Engineer: The target is a tail protein from Thalassospira: MALKSPLPYGTDKTLDKITVRRPLSGDLRGVKLTQLAELDTNVLFILLPRITMPAINESHVQQLDARDALAIMQEISVNFFTE

The starting design is an 86-residue minibinder: SKSEKELIKVRKKLRKKGRKKLKKILKKLGIYKEFKKTPKAGEFLENLYKKDPKKYKKFARSLRDLMLPQAKIMNKALDIIEKANQ

Backbone model:
């Protein structure tokens, strides 16, 4: 998915897109159902290092634009719980 | 700013509504007791899938339907705030 605000990645790169795969039950370790129901974007600090390509860490997640964080939450909700 | 404070109020209201809707879904599907025993999402979903795949599918769809409207409302709120700040 394309990022509205490209992320700094490493020392001299930026990411303008990332791929978010479907989380498996193991990827949800440490996540509560209430956090998903609340759209608590704090879950992204747990999930995104596990399910993004290229992998992003907590520092990258902290720099996400609010719209990109919401778009990622939508991506997770649309495609990952119906299968 | 005033716009940021309004956004915080919208997030708080949606968060409370989301918790209430989740409880309603869990009760409707008869799995609220299991949720209370296993509030961690991964374990709960894995157990539900193994025990009753049809009920898992219904729950997963209901959770998606709970989350999508909230995300859309937040995006619209951000659009309004951004346009107002231009």
């Amino acid at each position: 998915m394309a990022l509205k605000s490209p992320l700094p990645y490493g020392t001299d790169k930026t990411l303008d897109k990332i791929t978010v795969r479907r989380p498996l039950s193991g990827d949800l370790r440490g996540v509560k159902l209430t956090q998903l129901a609340e759209l608590d974007t704090n879950v992204l600090f747990i999930l995104l290092p596990r399910i993004t390509m290229p992998a992003i860490n907590e520092s990258h997640v902290q720099q996400l634009d609010a719209r990109d964080a919401l778009a990622i939450m939508q991506e997770i909700s649309v495609n990952f719980f119906t299968e | 700013s005033k716009s940021e404070k309004e956004l915080i109020k919208v997030r708080k209201k949606l968060r409370k509504k989301g918790r209430k809707k989740l409880k309603k879904i869990l009760k409707k599907l008869g799995i609220y007791k299991e949720f209370k025993k296993t509030p961690k999402a991964g374990e709960f979903l894995e157990n539900l899938y193994k025990k009753d795949p049809k009920k898992y599918k219904k729950f997963a769809r209901s959770l998606r339907d709970l989350m999508l409207p909230q995300a859309k409302i937040m995006n619209k709120a951000l659009d309004i705030i951004e346009k107002a700040n231009q």

Where do they meet?

Analyst: Every structure and outcome here is computed, not measured. Binder Leu22, Phe35, Phe44 and Phe59 gather around target Leu33, while binder Pro39 and Ala41 form backbone hydrogen bonds with target Leu33 and Val31. The binder's fourth helix runs across target Phe81, Leu39 and Leu70 to salt bridges with target Arg67.

Engineer: What does binder Ala41 to Arg do?

Analyst: It ranks far worse than the start. Ala41, in the third helix, lies against target Val31, Lys32 and Leu33. With arginine, the binder sits differently, trading those contacts and the backbone bond for a salt bridge to target Glu83. The original site probably lacks room for a long side chain.

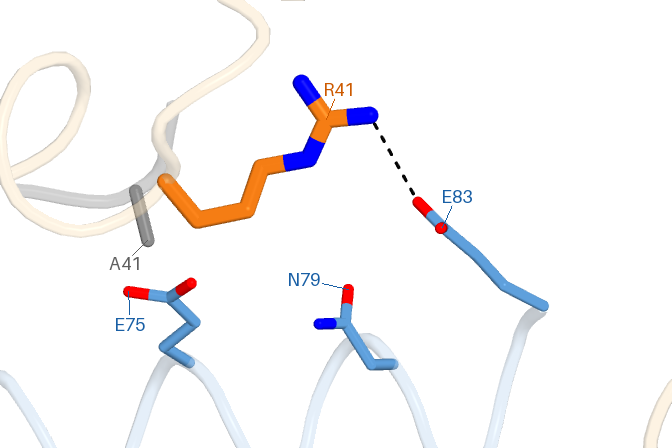
Binder Ala41 to Arg near target Glu75, Asn79 and Glu83, with the old binder overlaid on the new pose, the old side chain gray, the new one orange and target residues blue. In every panel, a dashed line is a polar contact in that particular model; the text goes by what most predictions agree on, which may be fewer bonds.

Engineer: And binder Phe59 to Trp?

Analyst: Predicted affinity falls sharply. Phe59 reaches from the fourth helix to target Leu33, whereas the tryptophan candidate cannot be placed reliably. The larger ring may crowd that cluster.

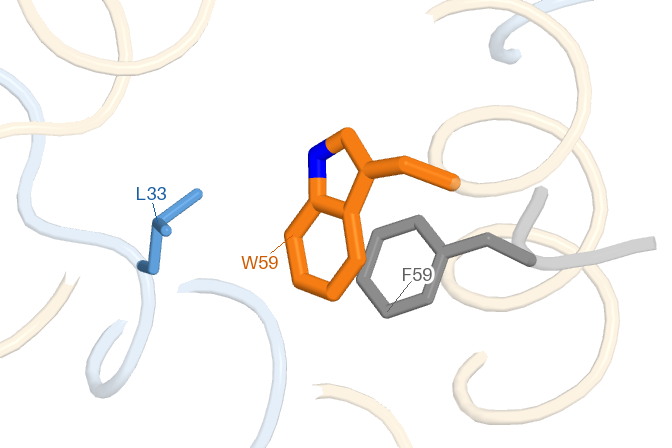
Binder Phe59 to Trp, with target Leu33.

Engineer: How about binder Ala60 to Thr?

Analyst: It ranks about level with the start, which remains the running best. Either side chain touches target Phe81 from the fourth helix, and the added hydroxyl finds no partner on the target.

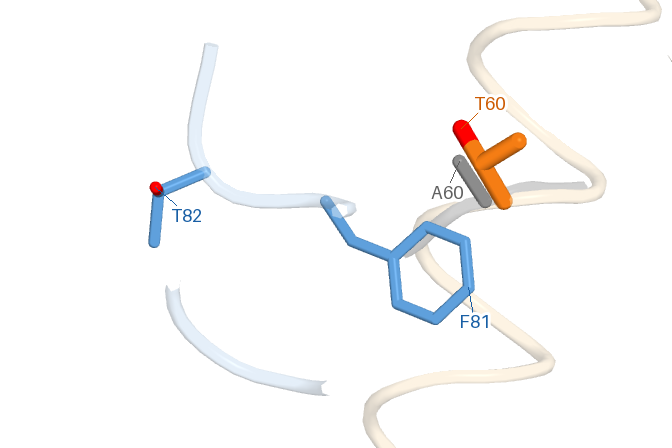
Binder Ala60 to Thr, with target Phe81 and Thr82.

Engineer: What happens with binder Gln70 to Arg?

Analyst: It is predicted to impair binding. Both residues reach from the fourth helix to target Leu39, but only glutamine hydrogen-bonds to the backbone of target Ala37. Losing that bond with nothing in return may be the cost.

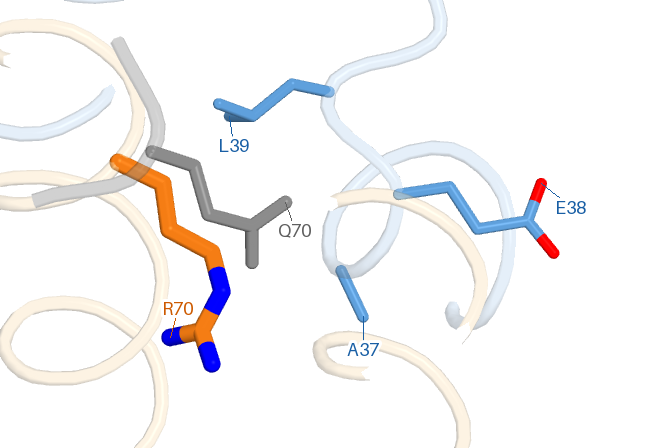
Binder Gln70 to Arg, with target Ala37, Glu38 and Leu39.

Engineer: What about binder Met67 to Phe together with Asp79 to Gln?

Analyst: The pair is computed to be strongly unfavorable. In the fourth helix, Met67 nestles among target Leu36, Leu39 and Ser77, and Asp79 pairs with target Arg67. The new candidate has no dependable docking arrangement. A rigid ring may fit poorly, or the lost charge may matter, but the effects cannot be separated.

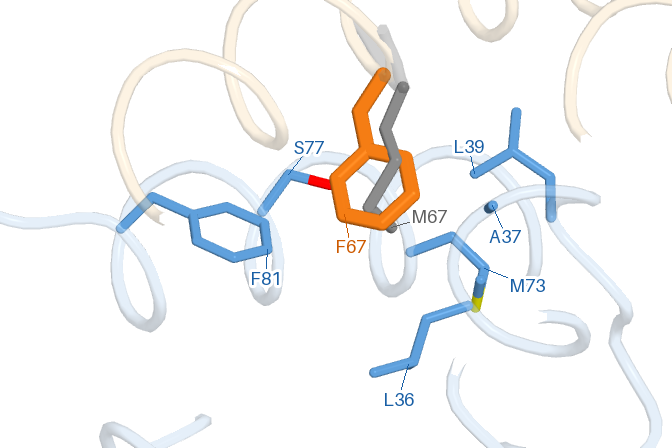
Binder Met67 to Phe, with target Leu36, Leu39, Ser77 and Phe81.

Engineer: And binder Arg11 to Lys with Leu78 to His?

Analyst: That candidate ranks worse. Arg11, in the first helix, only grazes target Leu39, and lysine makes no lasting contact. Leu78, in the fourth, touches target Ala66, Arg67 and Leu70, with a backbone hydrogen bond to Arg67. Histidine keeps only Leu70. Binder Asp79 also loses its salt bridge, although binder Leu68 gains target Ser77. The polar histidine seems the likelier cause, but it is not isolated.

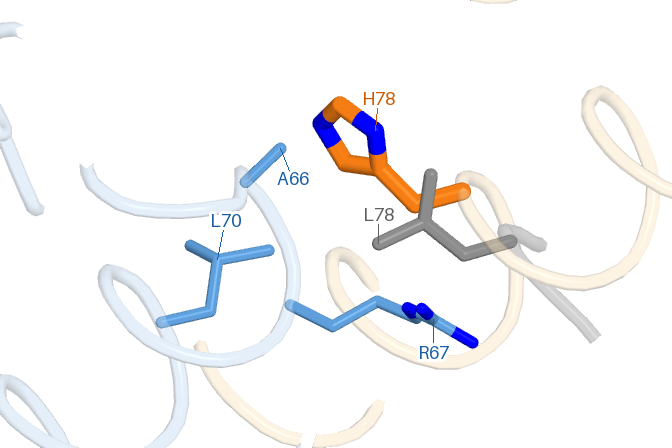
Binder Leu78 to His, with target Ala66, Arg67 and Leu70.

Engineer: How does binder Leu78 to Ile fare?

Analyst: It is expected to reduce affinity. Isoleucine still touches target Arg67 but loses the hydrogen bond, along with target Ala66 and Leu70. It is just as nonpolar as leucine, so its branching near the backbone is a plausible explanation.

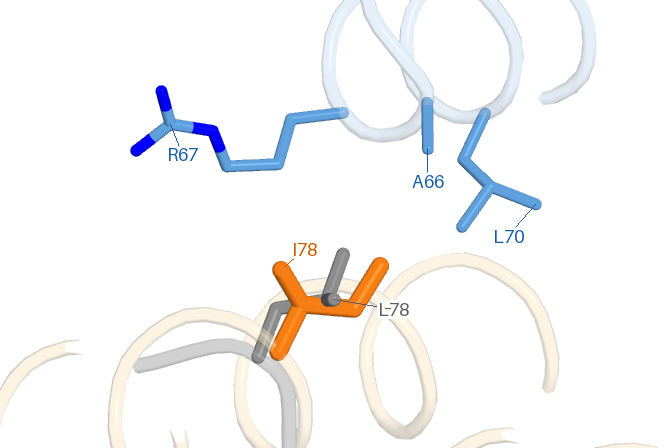
Binder Leu78 to Ile, with target Ala66, Arg67 and Leu70.

Engineer: What about binder Leu66 to Glu?

Analyst: Predicted affinity falls. Leu66, in the fourth helix, rests on target Ala37, while glutamate holds no stable contact. Alanine's methyl group offers a charged side chain little, which probably accounts for the loss.

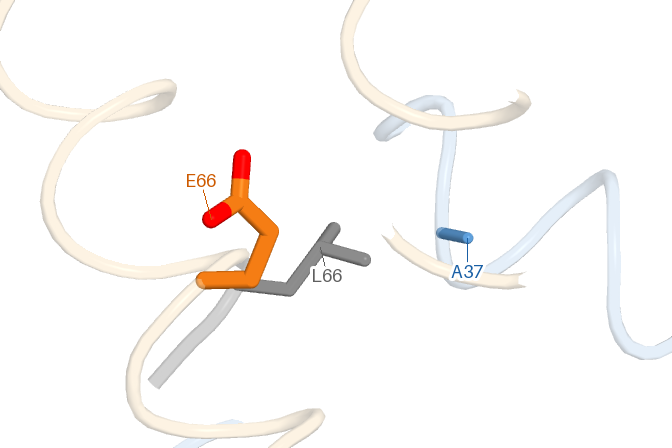
Binder Leu66 to Glu, with target Ala37.

Engineer: And binder Gln70 to Ile plus Ala71 to Met?

Analyst: Predicted affinity is essentially unchanged, so neither is kept. Ile70 retains target Leu39 but gives up the bond to target Ala37. Next door, Ala71 touches only target Gln74, while methionine adds target Leu39 and Met73. Binder Glu82 gains a salt bridge to target Lys4, and binder Leu68 loses target Val78. Gains and losses may cancel.

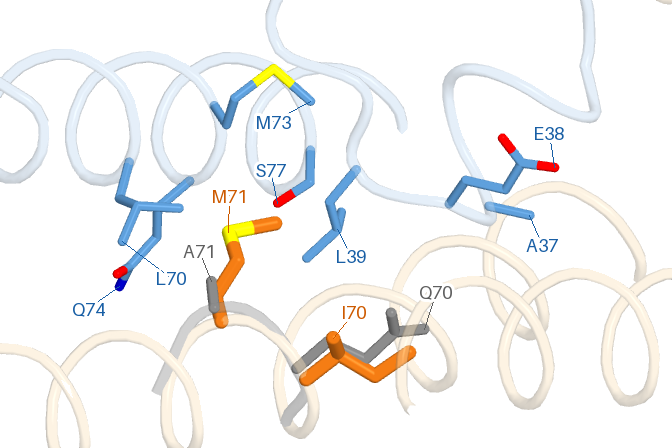
Binder Gln70 to Ile and Ala71 to Met, with target Ala37, Leu39, Met73 and Gln74.

Engineer: What does binder Lys72 to Leu do?

Analyst: It ranks about the same, leaving the start as the running best. Both residues merely brush target Gln74, suggesting that this fourth-helix position contributes little.

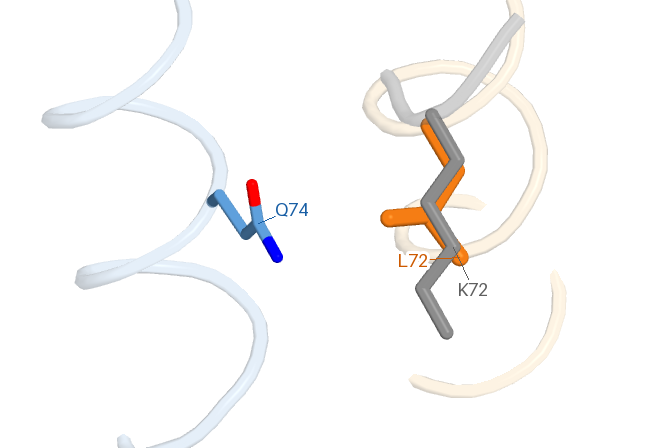
Binder Lys72 to Leu, with target Gln74.

Engineer: And binder Leu22 to Ile?

Analyst: The replacement is computed to be unfavorable. From the first helix, leucine spans target Leu33, Thr34 and Ala37, but isoleucine reaches only Ala37. Shape appears to matter even when size is unchanged.

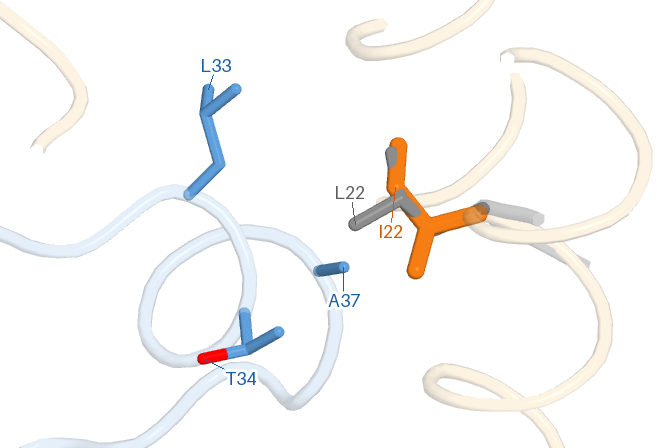
Binder Leu22 to Ile, with target Leu33, Thr34 and Ala37.

Engineer: How about binder Ala60 to Lys?

Analyst: It ranks better and becomes the running best. Lysine keeps the contact with target Phe81 and adds a salt bridge to target Glu83, despite lying near the like charge of target Arg22. Its reach and charged tip, which alanine and threonine lack, may explain the gain.

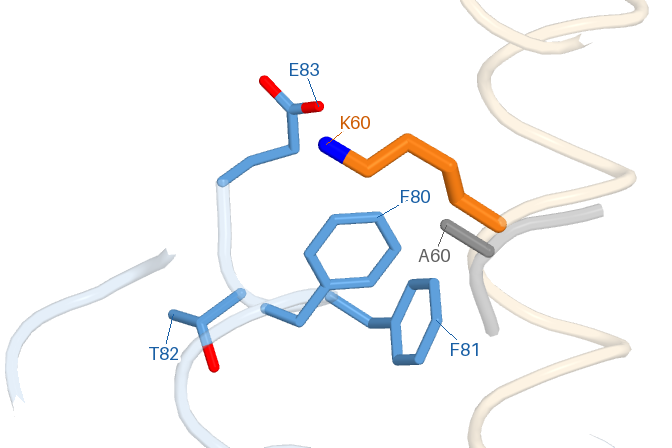
Binder Ala60 to Lys, with target Phe80, Phe81, Thr82 and Glu83.

Engineer: On that background, what does binder Lys40 to Asp do?

Analyst: Predicted affinity rises, and Asp40 is carried forward with Lys60. In the loop before the third helix, Lys40 only skims target Val31 and Lys32. Aspartate lies against target Arg29 and hydrogen-bonds to the backbone of target Gly30. Binder Gly42 gains a backbone bond with target Leu28, and binder Glu46 a salt bridge with target Arg29, although Lys60 loses its bridge. An acid probably suits this positively charged stretch better than lysine does.

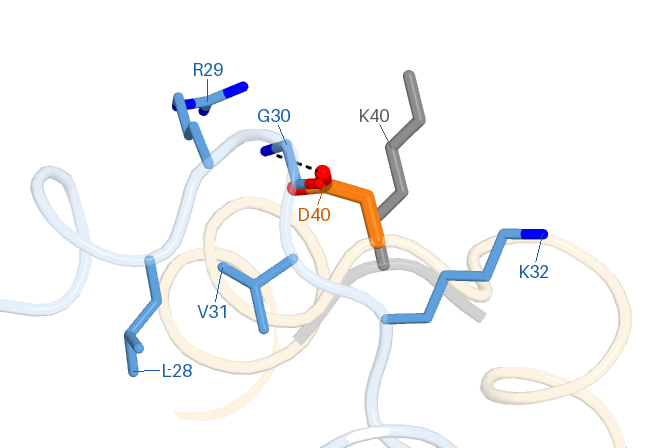
Binder Lys40 to Asp, with target Leu28, Arg29, Gly30, Val31 and Lys32.

Engineer: What happens with binder Phe44 to Glu?

Analyst: It is predicted to impair binding relative to the running best. The third-helix ring touches target Leu33, whereas glutamate has no persistent partner. Binder Phe35, Lys57 and Leu78 also lose target Thr34, Glu83 and Ala66, respectively. A charge in this nonpolar cluster may unsettle the wider interface.

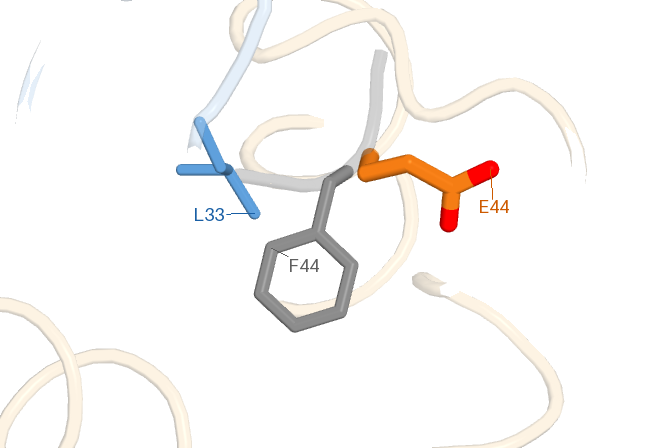
Binder Phe44 to Glu, with target Leu33.

Engineer: And binder Pro39 to Gly with Ala71 to Ile?

Analyst: Together they are expected to enhance affinity, and both join the running best. Glycine preserves the loop's backbone bond to target Leu33. Isoleucine keeps target Gln74 and adds target Leu39 and Met73, while binder Leu78 loses target Leu70. The added nonpolar contact may help, this time with Gln70 intact, as may a more flexible loop. Neither replacement can be credited alone.

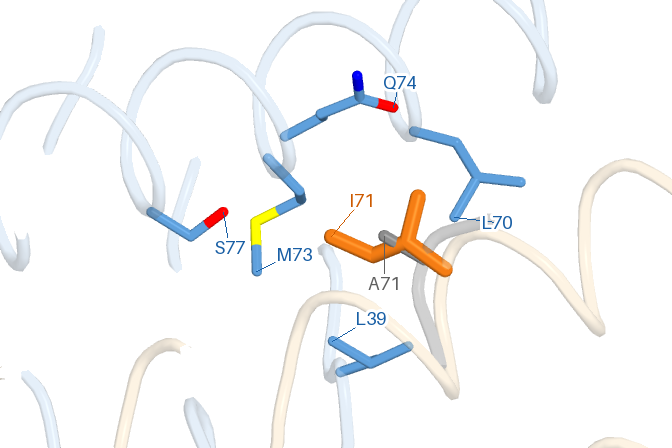
Binder Ala71 to Ile, with target Leu39, Met73 and Gln74.

Engineer: What about binder Leu78 to Tyr?

Analyst: It ranks about level with the running best, so leucine stays. Tyrosine keeps target Ala66 and Arg67 and regains target Leu70, and binder Tyr56 gains a hydrogen bond to target Ser25. The contacts do not explain why no benefit follows.

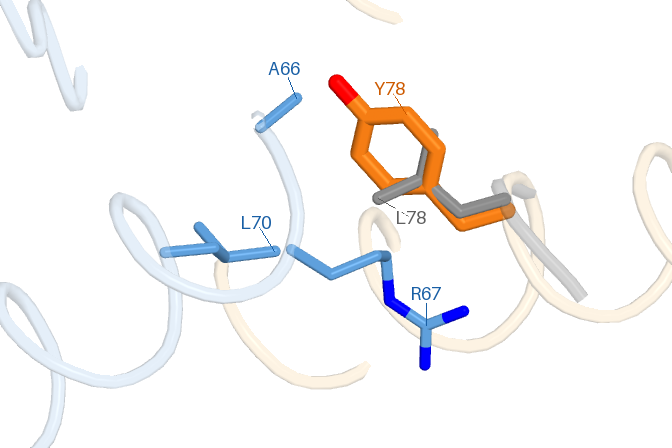
Binder Leu78 to Tyr, with target Ala66, Arg67 and Leu70.

Engineer: Which design is best overall?

Analyst: The one combining binder Pro39 to Gly, Lys40 to Asp, Ala60 to Lys and Ala71 to Ile. It ranks far better than the start, and its interface is predicted with confidence. Its sequence is: SKSEKELIKVRKKLRKKGRKKLKKILKKLGIYKEFKKTGDAGEFLENLYKKDPKKYKKFKRSLRDLMLPQIKIMNKALDIIEKANQ

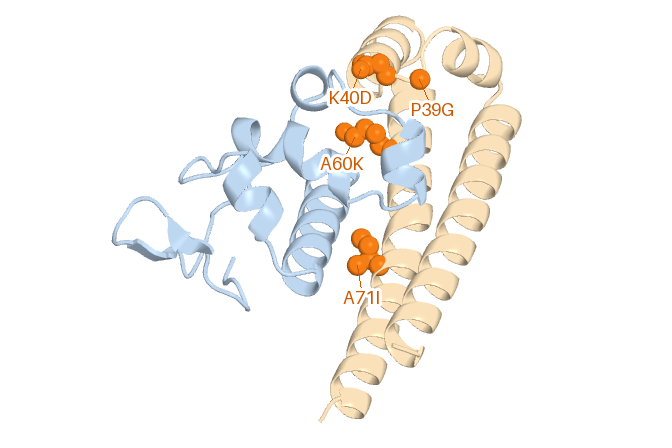
The whole final complex, with the target pale blue, the binder pale orange and side chains that differ from the start as orange spheres.

Engineer: What does this target want from a binder?

Analyst: The predictions favor a closely fitted nonpolar cluster around target Leu33 and Ala37, built from binder Leu22, Phe35, Phe44, Phe59 and Leu66. Beside it, they favor an acidic Asp40 and a small Ala41, within a binder segment that hydrogen-bonds to the target's backbone.

Along the binder's fourth helix, they favor a long Lys60, which in the final design touches target Phe80 and Phe81 and bonds to the Phe80 backbone. They also favor keeping Gln70 for its hydrogen bond and Leu78 beside target Ala66 and Arg67, where tyrosine is tolerated. Support for the binder's flexible Met67, nonpolar Ile71, acidic Asp79 and Gly39 comes only from paired replacements.

The predictions disfavor arginine at binder position 41 or 70, tryptophan at 59, glutamate at the nonpolar positions 44 and 66, and even the seemingly conservative isoleucine at 22 or 78.